Q: How does a binder engage a site on arsenate reductase that is crowded with arginines yet has acidic side chains nearby?

The target sequence is MSNITIYHNPACGTSRNTLEMIRNSGTEPTIIHYLETPPTRDELVKLIADMGISVRALLRKNVEPYEELGLAEDKFTDDRLIDFMLQHPILINRPIVVTPLGTRLCRPSEVVLEILPDAQKGAFSKEDGEKVVDEAGKRLK

The starting minibinder, 63 residues long, is QNSRYIKARKKFIKFIRILLSMDPDEKRAYKQEFYDLADDFEEQGHPELGRILRRIIGYALNQ

A model of the two together, with the target as the first chain:
């Protein structure tokens, strides 16, 4: 078991790029497909607190439940927003990565480099060719 | 199927118009929100719209 966990959506390019940067540091993370195996309420609350962001900052906006539940309106408590995320895991933004150095919502994916314990093994480029780390191991973004 | 694509295309054009109306500082401030939209297009079955959006964002930020 590695000390790195990723809450992963394989249909999302940002989530895939993040996973590959974790792998490029020499670690195979524990992969949680949160759309199928969502966190418990206590786990989600802890993730949000550890990320240091607001509950609302974790919401995905361009998904059907966000529009249908009227989540753009400023009338929901944090607890209610968390309930909606648990009822509709698609509302949980991604990926969330947990390491011994911290917890981050990795959007953009290179944010993960801030909490990886080990350096990148070599240059890294995103799936679309965008360069993130050069051959010398220097972060370009 | 066609109605979903037409709806996605309308949404795509709307966001392109918004992006192009922004000054350079606004573009940088909202950069991640536009990349999020590109991810959403891909996930929703419109990968070509996602790819085009990413290219336009890159072009707009390199001015």
């Amino acid at each position: 078991m590695s000390n790195i966990t990723i809450y992963h959506n394989p249909a999302c390019g940002t989530s895939r790029n993040t996973l590959e940067m974790i792998r490029n540091s020499g670690t195979e993370p524990t992969i949680i497909h949160y759309l199928e195996t969502p966190p418990t309420r206590d786990e989600l609350v802890k993730l949000i607190a550890d990320m240091g962001i607001s509950v609302r900052a974790l919401l995905r906006k361009n998904v059907e439940p966000y529009e249908e539940l009227g989540l753009a309106e400023d009338k929901f408590t944090d607890d209610r927003l968390i309930d909606f995320m648990l009822q509709h895991p698609i509302l949980i933004n991604r990926p969330i990565v947990v390491t011994p150095l911290g917890t981050r919502l990795c959007r953009p994916s290179e944010v993960v480099l801030e909490i990886l314990p080990d350096a990148q093994k070599g240059a890294f480029s995103k799936e679309d060719g965008e360069k993130v780390v050069d051959e010398a191991g220097k972060r370009l973004k | 199927q066609n109605s979903r694509y037409i709806k996605a295309r309308k949404k795509f054009i709307k966001f392109i118009r918004i992006l192009l109306s922004m000054d350079p500082d606004e573009k940088r401030a909202y950069k991640q929100e536009f990349y999020d939209l590109a991810d959403d297009f891909e996930e929703q079955g419109h990968p070509e719209l996602g790819r085009i959006l990413r290219r336009i964002i890159g072009y707009a930020l390199n001015q």

A: It has to place its charges carefully. Its second helix sets D36 and D39 against the target's R107, D40 and E43 against the target's R60 and R94, and E42 against the target's R16. All structures and binding effects here are computed, not measured.

Q: What does L19F do? The binder's L19, in helix 1, has no steady contact with the target.

A: Predicted affinity rises sharply, and this mutant becomes the running best. F19 makes no steady contact either, but the binder's K31 now meets the target's P108 and E110 and nears its K126, while binder D40 loses target R94. The larger ring may adjust how the helices sit, an indirect effect the contacts cannot confirm.

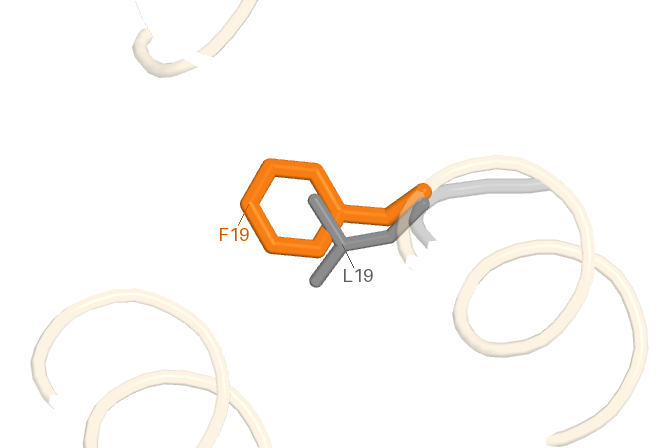
L19F, old side chain gray and new orange, with no target residue (blue in other close-ups) near enough to draw. The close-ups each come from a single predicted structure, whose polar contacts are dashed; the text counts only contacts that most of the models share.

Q: With F19 carried forward, what about R54M? In helix 3, R54 rests against the target's D128.

A: The mutant is a much poorer predicted binder. M54 finds no steady partner, and the binder's K31 and Q32 lose contacts too. Arginine probably helps hold helix 3 against this acidic loop.

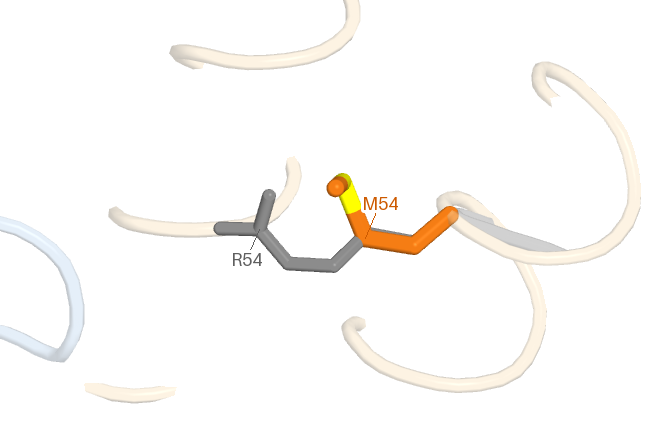
R54M, with the old binder laid onto the new pose and no target residue in range.

Q: In helix 2, Q32 hydrogen-bonds to the target's T14 and lies against R107 and P108. How does Q32E fare?

A: It brings a large predicted loss. E32 keeps only P108, and binder K31 leaves the target's P108 and E110. An acid might seem to suit R107, but this spot appears to prefer glutamine's neutral amide, which can donate a hydrogen bond.

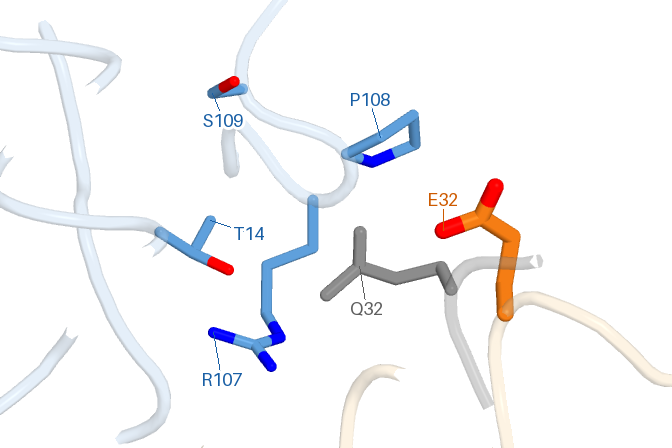
Q32E beside the target's T14, R107, P108 and S109.

Q: And D40T? In the running best, D40 forms a salt bridge with the target's R60 and a hydrogen bond with the target's N62.

A: Predicted affinity falls. T40 holds neither partner, and the binder's D39 trades the target's T14 and R107 for R94. Removing one charge seems to disturb the neighboring pairings.

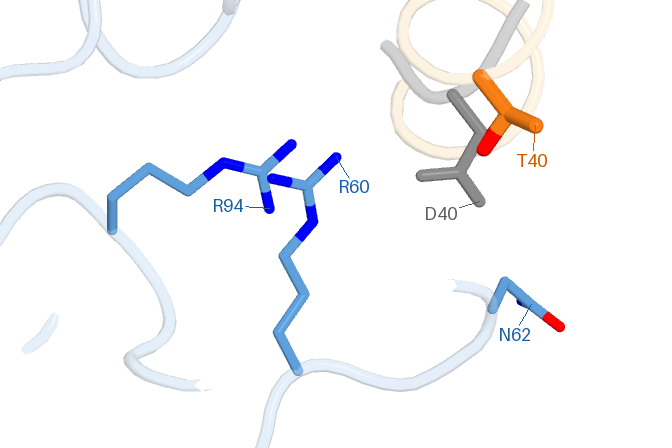
D40T with the target's R60, N62 and R94.

Q: What if R54Y puts a ring where arginine touches the target's D128?

A: It underperforms in silico. Y54 still touches D128 and adds a hydrogen bond to the backbone of the target's G13, which apparently does not make up for losing arginine's charged group.

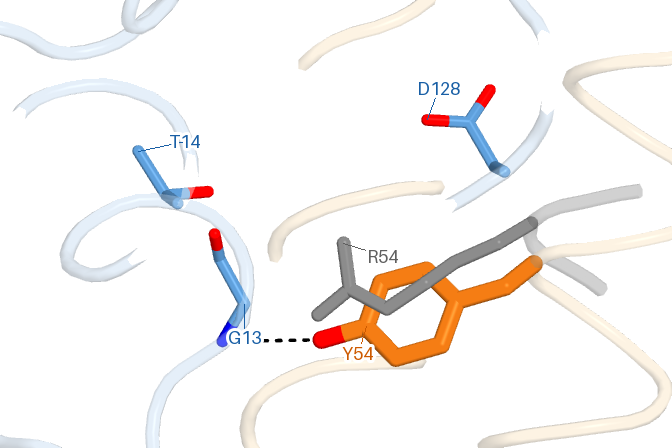
R54Y with the target's G13, T14 and D128.

Q: Binder D39 sits against the target's C12, hydrogen-bonds to the G13 and T14 backbone and the T14 side chain, and pairs with R107. What happens with D39N?

A: Predicted affinity drops steeply. The pose shifts, and N39 is left with a hydrogen bond to the backbone of the target's A11. Backbone NH groups beside an arginine make a natural pocket for an anion, so a neutral amide is probably a poor substitute despite its similar shape.

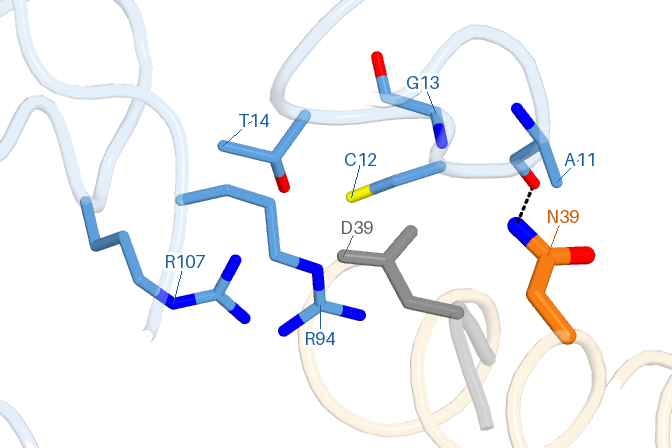
D39N among the target's A11, C12, G13, T14, R94 and R107.

Q: The binder's own N62, in helix 3, hydrogen-bonds to the backbone of the target's G129 and K131 and leans on E130 and K131. What does N62Q give?

A: A much poorer predicted binder. Q62 only grazes that loop. The amide remains, but an extra methylene likely puts it out of register with the backbone.

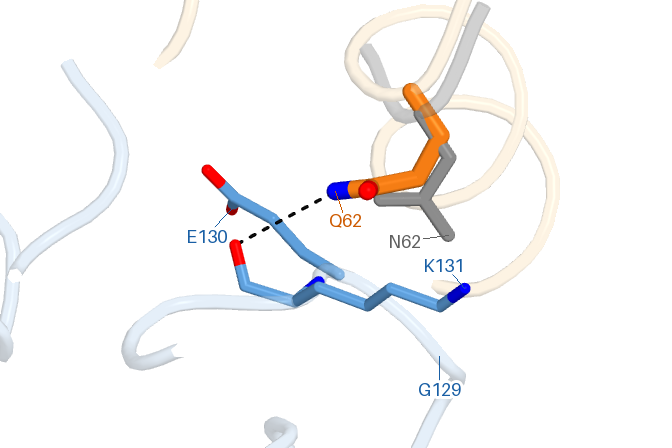
Binder change N62Q beside the target's G129, E130 and K131.

Q: And N62T, with a shorter side chain facing the same loop?

A: This is computed to be strongly unfavorable too. T62 touches the target's E130 but makes none of the backbone hydrogen bonds. Together, these mutants suggest that both asparagine's amide and its length matter.

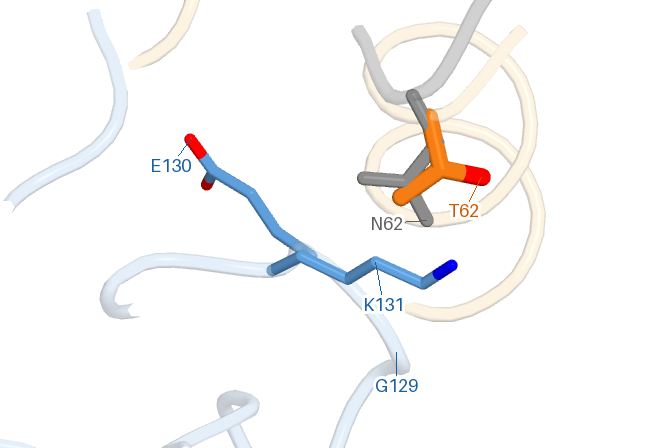
Binder change N62T beside the target's G129, E130 and K131.

Q: R55 in helix 3 also lies against the target's D128. What comes of R55A?

A: A large predicted loss. A55 hardly reaches D128, presumably because a methyl group offers neither the length nor the charge that suits an aspartate.

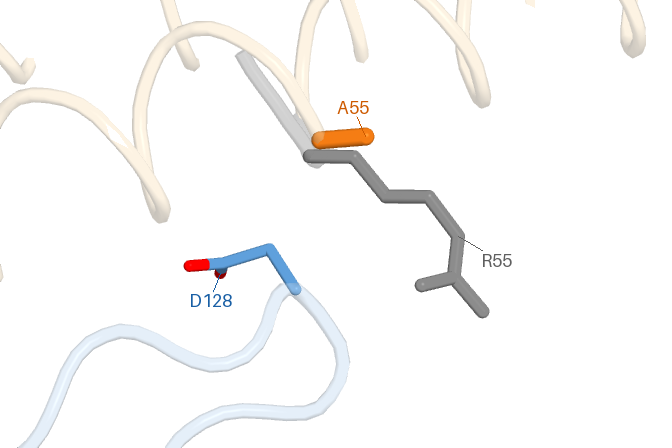
R55A with the target's D128.

Q: How about D40N, at the aspartate that engages the target's R60 and N62?

A: The mutant is a poorer predicted binder. N40 only brushes those residues, and binder E43 slips off the target's A11. Since threonine also falls short, the negative charge is probably what counts.

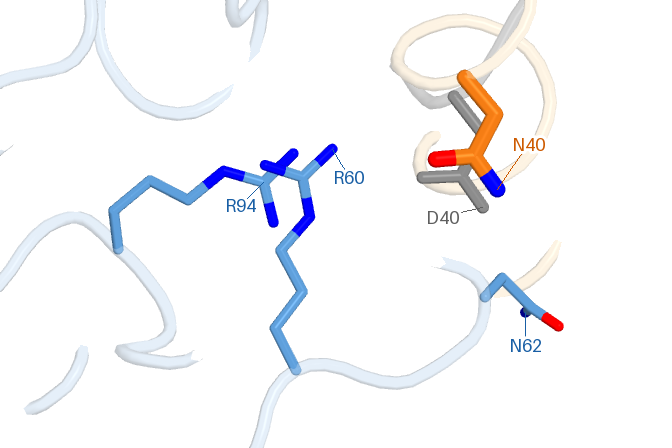
D40N with the target's R60, N62 and R94.

Q: R28, in helix 2, has only a glancing contact with the target's K141. What does R28Q do?

A: Predicted affinity is about unchanged, so the running best still carries L19F alone. Q28 skims the target's E130 and K141, and binder K31 no longer nestles against E130. Position 28 seems too peripheral to matter much.

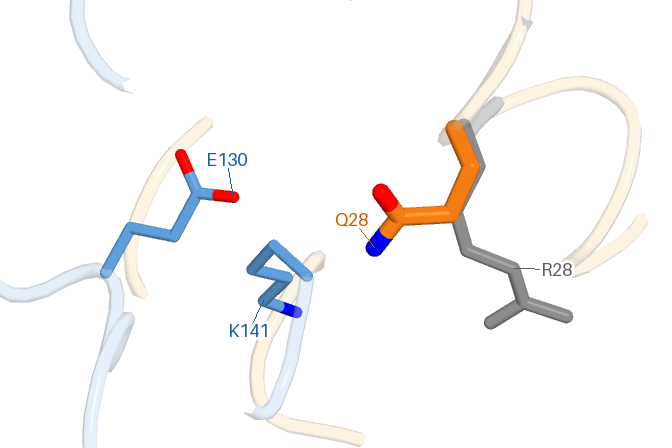
R28Q near the target's E130 and K141.

Q: What about R54K, swapping one base for another beside the target's D128?

A: It underperforms badly in silico. K54 has no steady contact, the pose shifts, and binder K31 loses the target's P108 and E110, though other contacts form. Charge alone is evidently insufficient. Arginine's broad guanidinium may supply both charge and contact surface, which would fit the milder loss with tyrosine, the only replacement to keep D128.

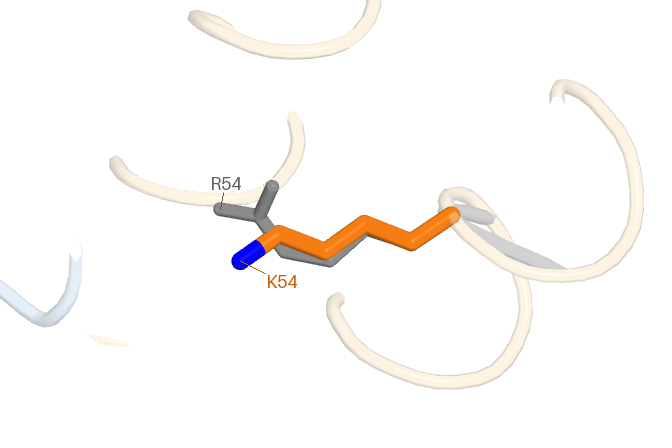
R54K, with the old binder laid onto the new pose and no target residue in range.

Q: Q32Y replaces the glutamine that meets the target's T14, R107 and P108. What follows?

A: Predicted affinity falls a long way. Y32 retains only P108, and the pose moves. Like glutamate, tyrosine gives up T14 and R107, which suggests a need for a slim, neutral hydrogen-bonding group.

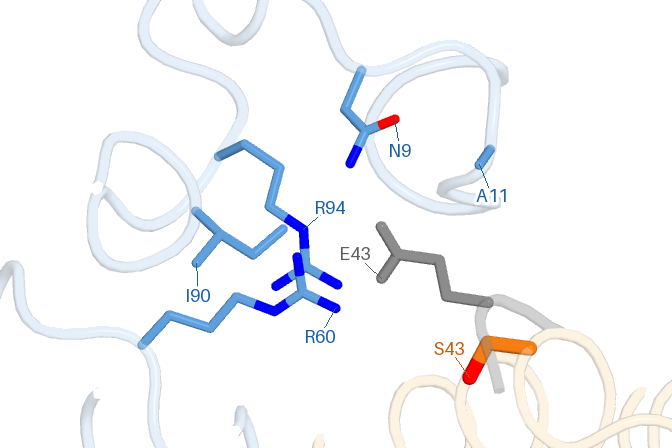
E43S, the change taken up next, with the target's N9, A11, R60, I90 and R94.

Q: Binder E43 hydrogen-bonds to the target's N9, touches A11 and forms salt bridges with R60 and R94. How does E43S do?

A: It is computed to be highly unfavorable. S43 has no steady partner, and the binder's D40 loses target R60 as well. Serine likely lacks both the reach and the charge to tie these arginines together. Unlike tyrosine at position 32, it sheds its contacts by removing bulk.

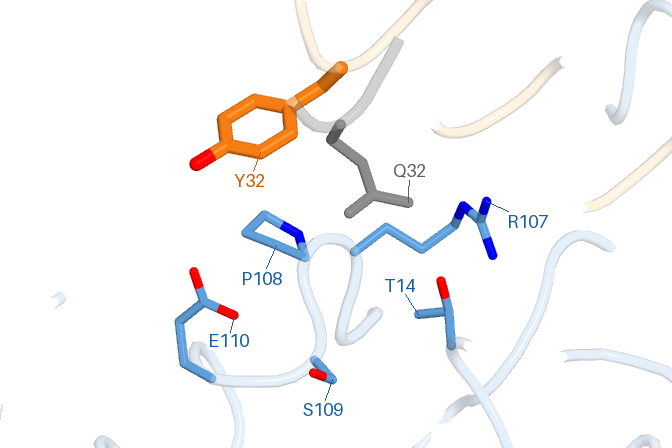
The earlier change Q32Y, with the target's T14, R107, P108, S109 and E110.

Q: G58, in helix 3, scarcely meets the target's G129 and E130. What does G58R bring?

A: A predicted loss. R58 forms salt bridges with the target's D128 and E130, but binder K31 lets go of the target's P108 and E110. The new pairings may come at the expense of a better existing arrangement.

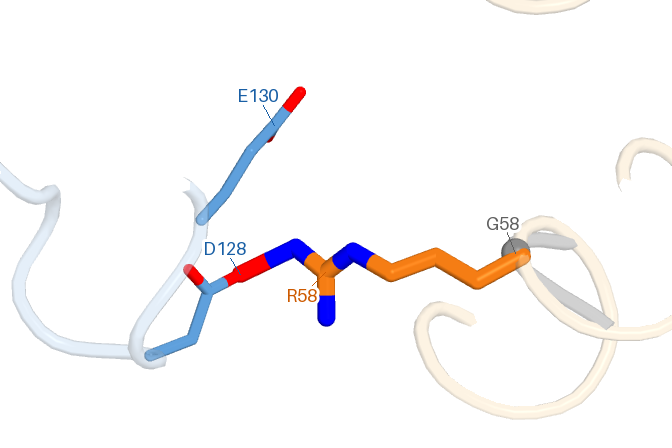
G58R with the target's D128 and E130, the old binder laid onto the new pose.

Q: K31 itself, in helix 2, lies along the target's P108 and E130, pairs with E110 and E130, and sits near the like-charged K126. What about K31R?

A: The mutant is a far poorer predicted binder. R31 keeps the E110 bridge and stays near K126, but loses P108 and E130. Lysine's compact tip probably fits between the acids better.

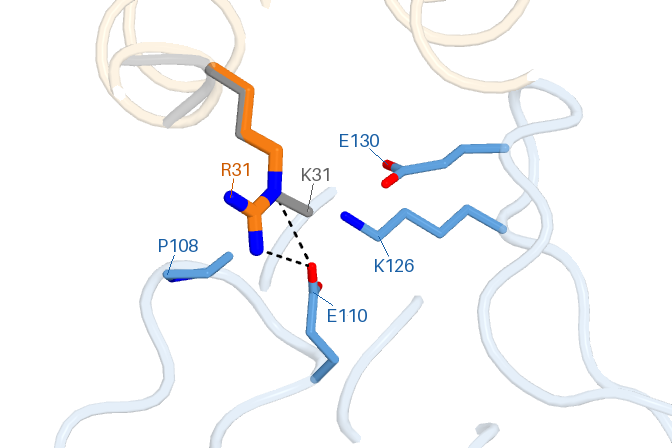
K31R among the target's P108, E110, K126 and E130.

Q: R55M puts a long, neutral chain where arginine touches the target's D128. How does it compare?

A: Predicted affinity falls sharply. M55 makes only faint contact with D128, as alanine does, so length without arginine's charged end appears inadequate.

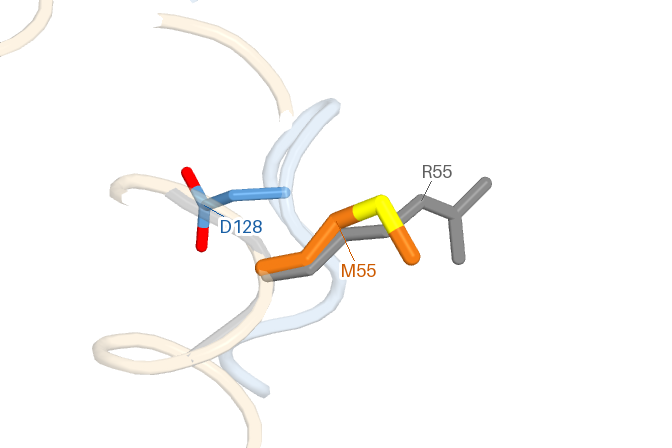
R55M with the target's D128.

Q: And E33D? In the running best, E33 of helix 2 has no steady target contact.

A: The change is computed to be favorable and joins L19F in the running best. D33 has no steady contact either, so the contacts do not explain the gain.

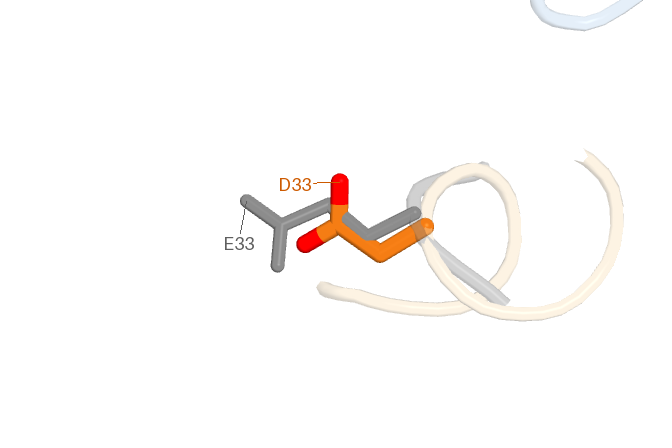
E33D, with no target residue close enough to draw.

Q: Which design comes out best overall?

A: The one with L19F and E33D, a far better predicted binder than the start, with a confidently modelled interface.

Its sequence is QNSRYIKARKKFIKFIRIFLSMDPDEKRAYKQDFYDLADDFEEQGHPELGRILRRIIGYALNQ

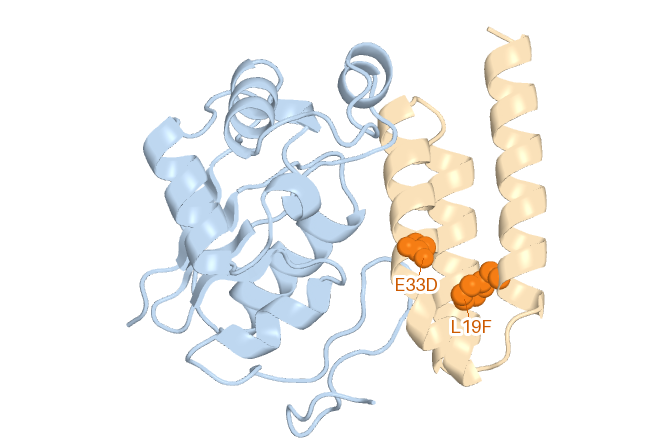
The whole final complex, target pale blue and binder pale orange, with the changed side chains F19 and D33 as orange spheres.

Q: So what does this target want from a binder?

A: The predictions favor an acidic face on helix 2: D39 in the pocket formed by the target's C12, G13, T14 and R107, E43 reaching the target's R60 and R94, and D40 also pairing with R60. Binder D36 and E42 add salt bridges, though no mutant tests them. Alongside, they favor a neutral glutamine at 32 and a lysine at 31 between the target's E110 and E130.

On helix 3, they favor arginines at 54 and 55 against the target's D128, and asparagine at 62 for the loop's backbone. F19 and D33 both bring predicted gains without steady target contact, so positions outside the interface deserve attention. The changes to avoid are neutralizing the acids at 39, 40 and 43, putting arginine at 58, and treating similar side chains as interchangeable at 31, 32, 54 and 62.